Researcher: This site on the RNA-binding protein KhpA from Rubrobacter xylanophilus mixes acidic and basic side chains with exposed hydrophobic ones. How can an antibody Fv suit them all?

The target sequence: MLRVLVRPLVERPEEVEVSGREEGSRVRLTLRVAEEDMGRVIGRQGRTINAIRKVVKAASVRLGKRVNVEVPD

The starting Fv: VH: QVQLKESGPGILQPSQTLSLTCSFSGFSEDDYYIRNSWIRQPSGKGLEWLAHIEDYGPDRYNPSLKSRLKISKDTSNNQVFLKITSVDTADTATYYCVQRLGRYWGQGTSVTVSS VL: DIVLTQSPGSLAVSLGQRATISCRASESVRLGSYNDLHWYQQKPGQPPKLLIYRASNRASGIPDRFSGSGSRTDFTLTINPVEADDVATYYCQQTLEYPRTFGAGTKLEIK

Predicted starting complex, target first:
């Protein structure tokens, strides 16, 4: 799901990785991309990553899950 | 070309509030987002991460100083700020503004808390 | 907090030889296939400079004689061959968890 949203945005889709962790009642997704693709995923003032988060949040509610997306350093 | 520059008071007395400013420029419009940390280094000693601010996540603080730290930003003026309240001599260090996983560092600003 | 232990604290290496610096983490810094362990070089009077990110990737402009390896808790920075310009202190940093933490540093000298 998150991988499908991100792969079209980047130059190196083969380096897109999503990792999941359960933290109590929530699932934390960690999104990793090639370093040169970070700007494409985050977008100006975070606009792109926040839009991705809204889509993921909407989908997770329909599946009965609470999901947070992180983009680490 | 990306440039970061810290500014601060130089010398403070104990119990005062340290205010630091990071001014940055040179990010392209396609790659403009804030992902900024403050890191300090006492003379001749190691590096200590203090705080982090970004356009798309929560502010983060070093728990050993959390009650004294406040990070903030002014996106329209390309600035990030750090305040440290109730300073003492242990806060004497060089303070660095750092962006993008340490890819960009300012030159540092020296702060001395004199007794 | 994740503690990073660097060894040795200092080393002296002849020009043209290989220098090896170790960083050991108190907890794994790997999530998925990524290790959030980074290496910096700092010369006196200068800010740190990023050498290696995510354990093994050279930062832009870093020559091939710098390389990083390791995973999870055990990491190595290798400088081969050592040149005079490499006299500096080297730090590892983890960014998997908050607070972000650094190793205490390893001072490299030419003997």
């Amino acid at each position: 799901m998150l991988r499908v949203l991100v792969r079209p945005l980047v130059e190196r889709p083969e380096e897109v990785e999503v990792s999941g962790r359960e933290e109590g009642s929530r699932v934390r997704l960690t999104l990793r991309v090639a370093e040169e693709d970070m700007g494409r995923v985050i977008g100006r003032q975070g606009r792109t990553i926040n839009a991705i988060r809204k889509v993921v949040k909407a989908a997770s509610v329909r599946l009965g899950k609470r999901v947070n997306v992180e983009v680490p350093d | 070309q990306v440039q970061l520059k810290e500014s601060g008071p130089g010398i403070l007395q104990p119990s005062q509030t340290l205010s630091l400013t990071c001014s940055f420029s040179g990010f392209s419009e396609d790659d403009y987002y804030i992902r900024n940390s403050w890191i300090r280094q006492p003379s001749g000693k190691g590096l200590e991460w203090l705080a982090h601010i970004e356009d798309y996540g929560p502010d983060r603080y070093n728990p050993s100083l959390k009650s004294r730290l406040k990070i903030s930003k002014d996106t329209s003026n390309n600035q990030v700020f750090l305040k440290i309240t109730s300073v003492d001599t242990a806060d004497t260090a060089t303070y660095y503004c750092v962006q993008r996983l340490g890819r960009y560092w300012g030159q540092g600003t020296s702060v001395t808390v004199s007794s | 907090d994740i503690v990073l232990t660097q060894s040795p604290g200092s080393l002296a290496v002849s020009l043209g030889q290989r220098a090896t610096i170790s960083c050991r983490a108190s907890e794994s810094v790997r999530l998925g296939s990524y290790n959030d362990l980074h290496w910096y070089q700092q010369k006196p009077g200068q800010p740190p400079k990023l050498l290696i990110y995510r354990a093994s990737n050279r930062a832009s402009g870093i020559p091939d004689r710098f390389s990083g390896s390791g995973s999870r808790t055990d990491f190595t920075l290798t400088i081969n061959p050592v040149e005079a310009d490499d006299v500096a202190t080297y730090y590892c940093q983890q960014t998997l968890e908050y607070p972000r933490t650094f190793g205490a540093g390893t001072k490299l000298e030419i003997k």

Modeller: All structures and outcomes here come from computer prediction, without experimental confirmation. H: and L: mark the antibody's heavy and light chains, each numbered sequentially; unprefixed residues are the target's.

Researcher: What about arginine in place of H:Tyr56 and asparagine in place of H:Gly57, both in CDR-H2, with glycine in place of L:Ser33 in CDR-L1?

Modeller: No real change is expected, so the parent sequence stays. The tyrosine lies against Ile42, Gly46 and Ile49, whereas arginine meets Asn50 and approaches the like-charged Lys54. L:Gly33 loses the serine's side-chain hydrogen bond to Glu17. New bonds, including one from H:Asn57 to the Val69 backbone, may compensate.

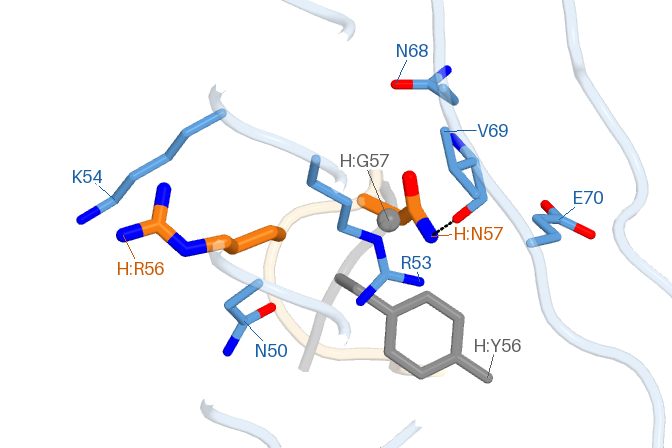
H:Arg56 and H:Asn57 near Asn50, Arg53, Lys54 and Val69, with the old binder overlaid on the new pose; old side chains are gray, new ones orange and target residues blue. Throughout, dashed lines are the polar contacts of just the one model drawn; the text counts only contacts that most of the models share.

Researcher: And arginine in place of H:Leu101, in CDR-H3?

Modeller: This variant is predicted to bind more tightly and becomes the parent sequence. Leucine only rests against Asp73. Arginine keeps that contact, hydrogen-bonds to the Asp73 backbone and forms a salt bridge with Glu35. A long, positive side chain seems well matched to this acidic patch.

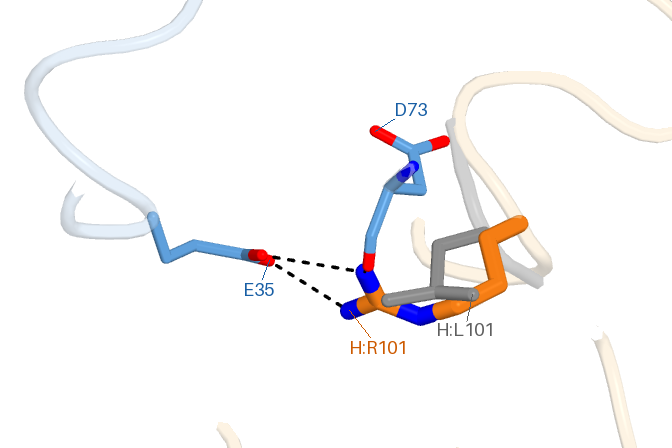
Arginine in place of H:Leu101, with Glu35 and Asp73.

Researcher: Glutamine in place of H:Tyr32, in CDR-H1?

Modeller: The two are about level by the score, and the mutation is not kept. Glutamine loses the packing against Gln45 but retains the Arg44 contact and the backbone hydrogen bond to Gln45, so the ring appears dispensable.

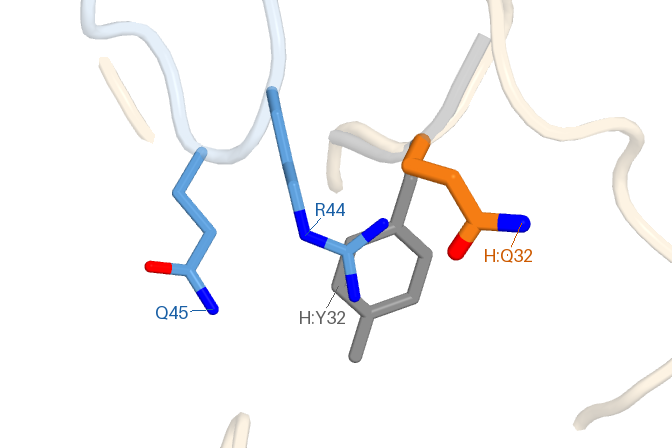
Glutamine in place of H:Tyr32, with Arg44 and Gln45.

Researcher: Take histidine in place of H:Arg103, threonine in place of L:Leu31 and arginine in place of L:Asn57.

Modeller: Together they are expected to help, and all enter the parent sequence. In CDR-L2, L:Arg57 forms a salt bridge with Glu15 where asparagine has no stable contact. In CDR-H3, H:His103 replaces a salt bridge to Glu35 with a hydrogen bond, while in CDR-L1, L:Thr31 gives up packing on Thr30. The Glu15 pairing is a plausible cause, but no mutation is isolated.

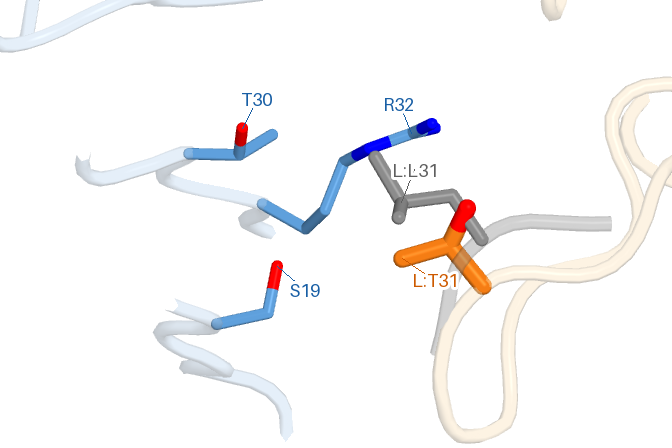
Threonine in place of L:Leu31, with Ser19, Thr30 and Arg32.

Researcher: What about glutamine in place of H:Tyr32 again, now with valine in place of H:Tyr33?

Modeller: The pair is superior by the score and is carried forward. H:Tyr33 spreads over Gly39, Ile42 and Gln45; valine touches just Ile42, a suitably hydrophobic partner. H:Gln32 keeps only its Arg44 contact. Elsewhere H:Asp30 gains a salt bridge with Arg40, and H:Tyr56 reaches Val71. Since glutamine alone is neutral on the earlier parent sequence, the smaller valine may let the loop settle differently.

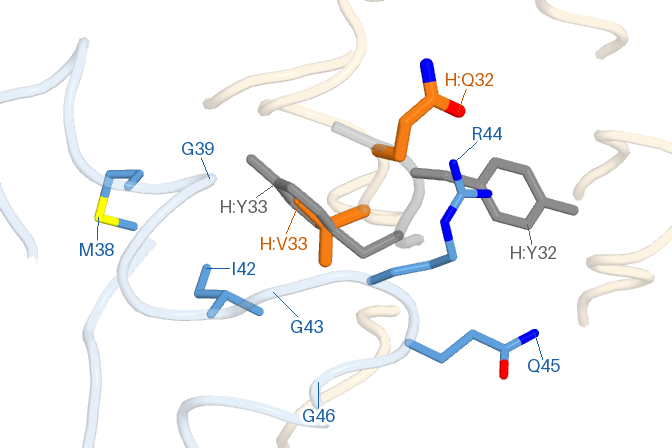
H:Val33 and H:Gln32 beside Gly39, Ile42, Arg44 and Gln45.

Researcher: Serine in place of H:Asp55, alanine in place of L:Ser33 and leucine in place of L:Tyr98?

Modeller: Weaker binding is predicted, so the parent sequence stands. In CDR-H2, H:Ser55 only grazes Gln45, against which the aspartate packs. L:Ala33 lacks the hydroxyl that bonds to Glu17, and L:Leu98 in CDR-L3 loses a faint Asp73 contact. These small losses may add up.

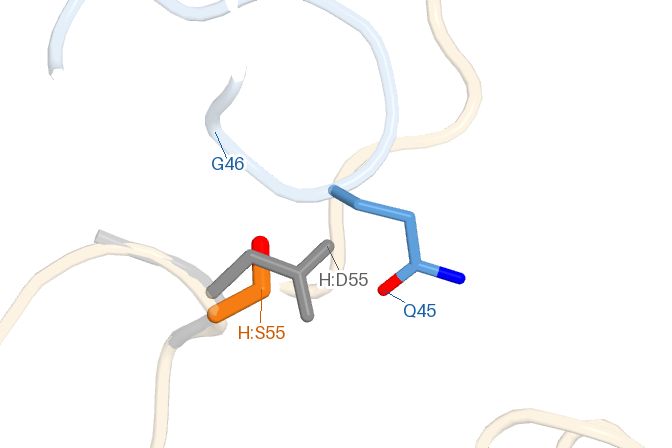
Serine in place of H:Asp55, with Gln45 and Gly46.

Researcher: Consider aspartate in place of H:Gly57, phenylalanine in place of L:Asp36 and tyrosine in place of L:Arg100.

Modeller: That is expected to hurt badly and is discarded. No reliable bound arrangement emerges, so the new contacts are unknown. In the parent sequence, L:Asp36 in CDR-L1 forms a salt bridge with Arg32, L:Arg100 in CDR-L3 brushes Asp73, and H:Gly57 has no lasting contact.

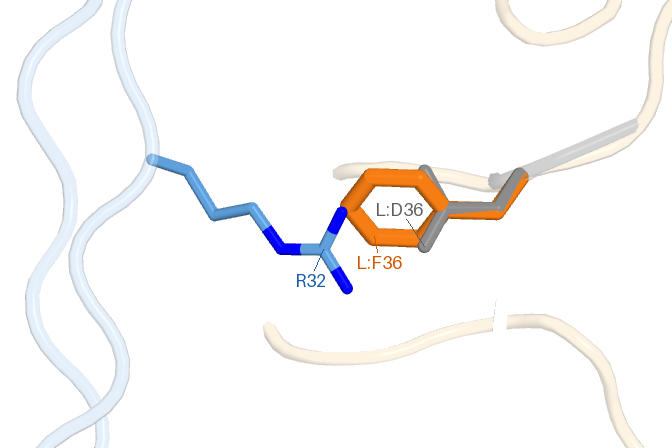
Phenylalanine in place of L:Asp36 near Arg32, overlaid on the parent sequence's pose.

Researcher: And just phenylalanine in place of L:Asp36 with tyrosine in place of L:Arg100?

Modeller: This is also far inferior by the score, again without a trustworthy pose. The light-chain pair does the damage without the heavy-chain mutation, perhaps because both remove charges that complement the target.

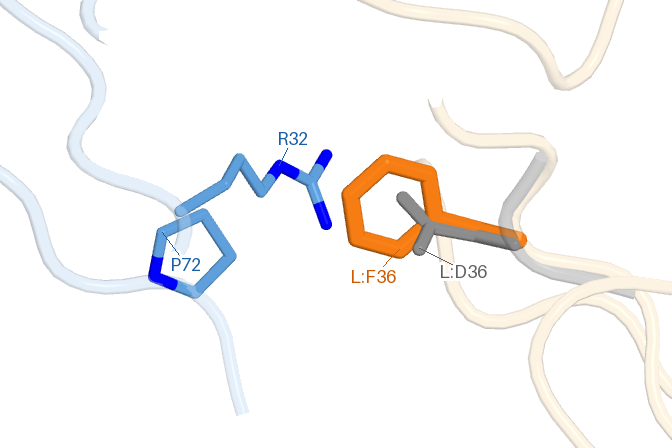
Phenylalanine in place of L:Asp36 near Arg32 and Pro72, overlaid on the parent sequence's pose.

Researcher: Valine in place of H:Asn36, aspartate in place of H:Gly57 and phenylalanine in place of L:Asp36?

Modeller: The variant is predicted to bind much more weakly and is set aside. Its placement is uncertain. Neither original heavy-chain residue holds the target steadily, so suspicion falls on the lost Arg32 salt bridge, though effects on loop shape remain possible.

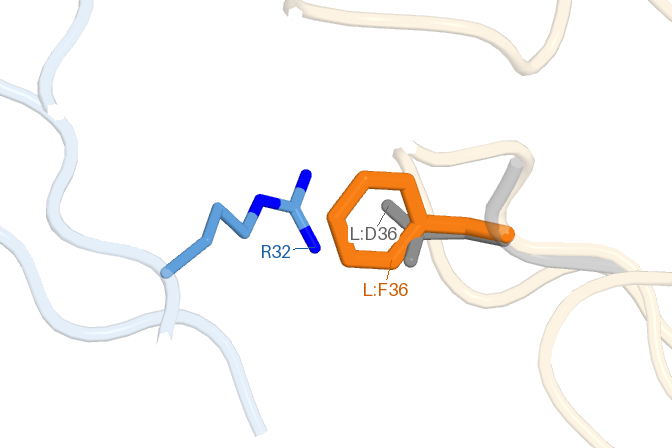
Phenylalanine in place of L:Asp36 beside Arg32, superposed on the parent sequence's pose.

Researcher: How about glutamine in place of H:Asp30, in CDR-H1?

Modeller: It is expected to make little difference, and aspartate stays. The Arg40 salt bridge gives way to a glancing contact with Gly39, while H:Gln32 gains a backbone hydrogen bond to Gln45. This salt bridge seems replaceable.

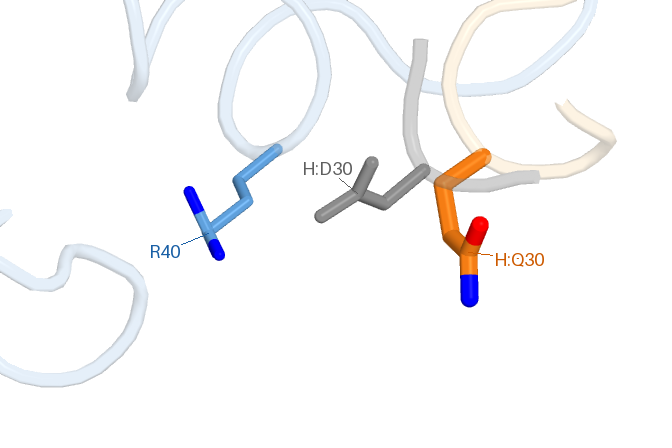
Glutamine in place of H:Asp30, with Arg40.

Researcher: Lysine in place of H:His52, in CDR-H2, with phenylalanine in place of L:Asp36?

Modeller: The combination is inferior by the score and is dropped. Lysine turns packing on Asp73 into a salt bridge. Phenylalanine lies against Arg32, Pro72 and Asp73 but cannot supply the aspartate's charge, which may outweigh that gain.

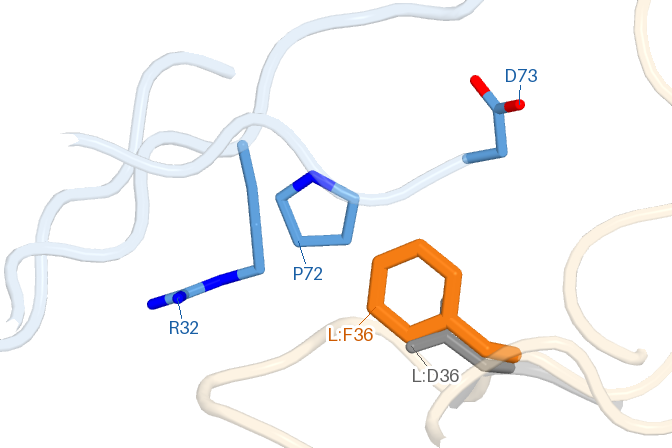
Phenylalanine in place of L:Asp36, with Arg32, Pro72 and Asp73.

Researcher: Asparagine in place of H:Asp30 and tyrosine in place of H:Arg101?

Modeller: These are expected to hurt, so neither is kept. H:Asn30 loses the Arg40 pairing. H:Tyr101 touches Glu35 and Asp73, but without arginine's salt bridge or hydrogen bond. Because glutamine is tolerated at H:30, the tyrosine is the likelier cause.

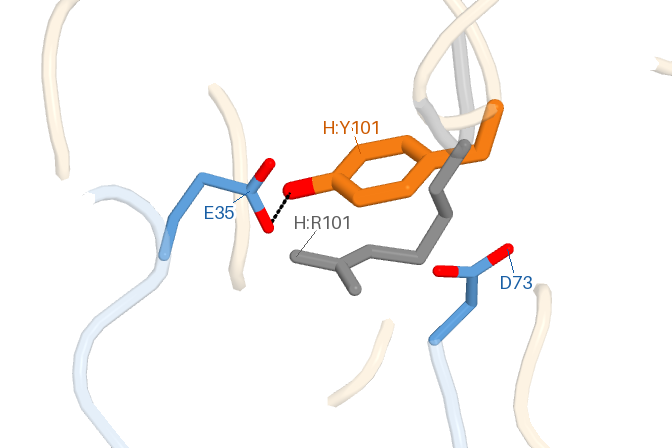
Tyrosine in place of H:Arg101, with Glu35 and Asp73.

Researcher: Leucine in place of H:Arg35, in CDR-H1?

Modeller: Predicted binding is far weaker, and arginine remains. It bridges both Glu35 and Asp73 while lying against Met38. Leucine yields no dependable pose, presumably because a short, uncharged side chain cannot hold those acids.

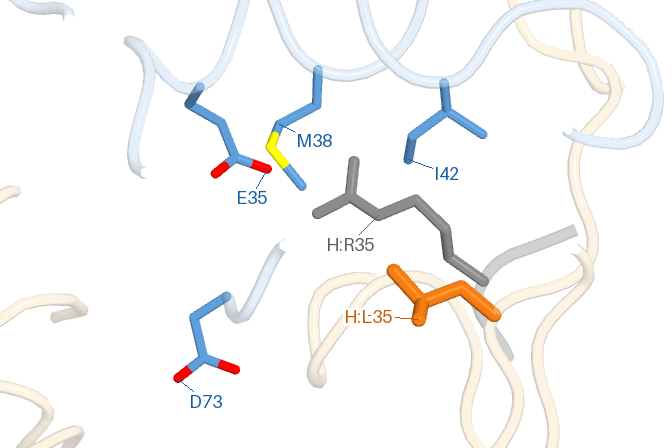
Leucine in place of H:Arg35, with Glu35, Met38, Ile42 and Asp73.

Researcher: Asparagine in place of L:Asp36?

Modeller: Even this conservative mutation is expected to hurt, and it is not adopted. The salt bridge with Arg32 becomes a hydrogen bond. Size and shape hardly change, which points to the negative charge itself.

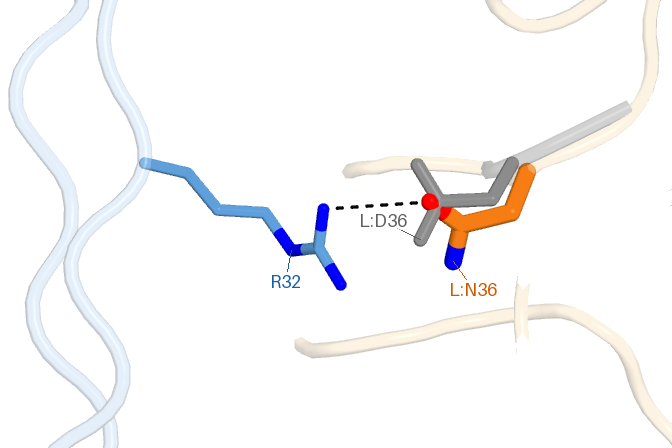
Asparagine in place of L:Asp36, with Arg32.

Researcher: Aspartate in place of H:Gly57 with phenylalanine in place of L:Asp36?

Modeller: By the score this is greatly inferior, leaving the parent sequence unchanged. H:Asp57 gains a salt bridge with Arg53, but L:Phe36 again merely packs against Arg32, Pro72 and Asp73. H:Arg35 also loses Glu35 and Met38, suggesting that the disturbance spreads.

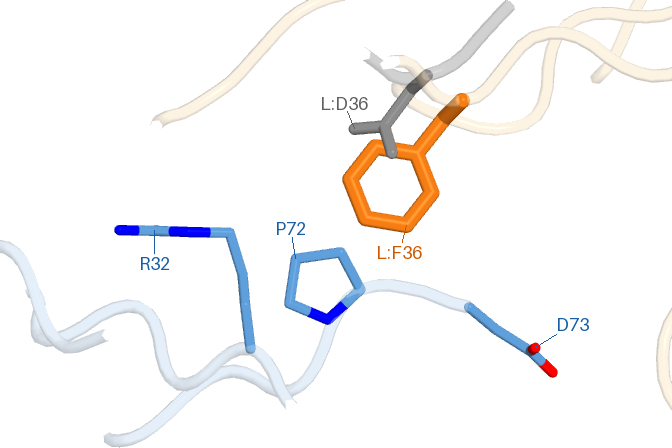
Phenylalanine in place of L:Asp36, beside Arg32, Pro72 and Asp73.

Researcher: Which design comes out best?

Modeller: The one carrying H:Gln32, H:Val33, H:Arg101, H:His103, L:Thr31 and L:Arg57. It is far superior to the start by the score, with moderate confidence in its predicted interface.

Its sequence: VH: QVQLKESGPGILQPSQTLSLTCSFSGFSEDDQVIRNSWIRQPSGKGLEWLAHIEDYGPDRYNPSLKSRLKISKDTSNNQVFLKITSVDTADTATYYCVQRRGHYWGQGTSVTVSS VL: DIVLTQSPGSLAVSLGQRATISCRASESVRTGSYNDLHWYQQKPGQPPKLLIYRASRRASGIPDRFSGSGSRTDFTLTINPVEADDVATYYCQQTLEYPRTFGAGTKLEIK

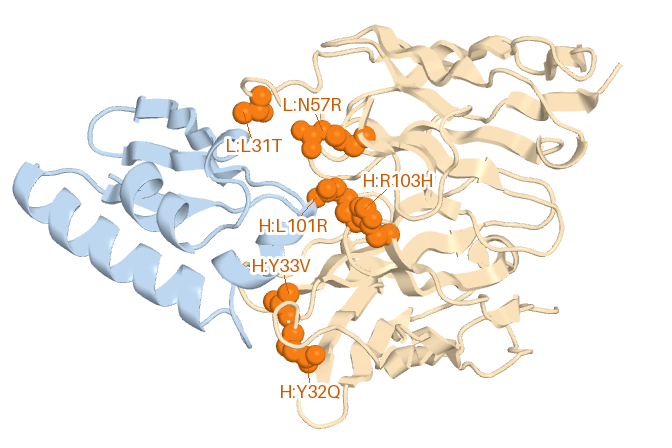
The final complex, with the target pale blue, the binder pale orange and mutated side chains as orange spheres.

Researcher: What does this target want from a binder?

Modeller: The predictions favor matched charges: arginines at H:35 and H:101 for Glu35 and Asp73, and aspartate at L:36 for Arg32. With less direct evidence, they favor arginine at L:57 for Glu15 and a small hydrophobic side chain at H:33 against Ile42. H:30 and H:32 tolerate glutamine. They disfavor trading the central charges for aromatic or aliphatic packing, or even for a neutral amide at L:36, and a new salt bridge elsewhere does not make up for losing that aspartate.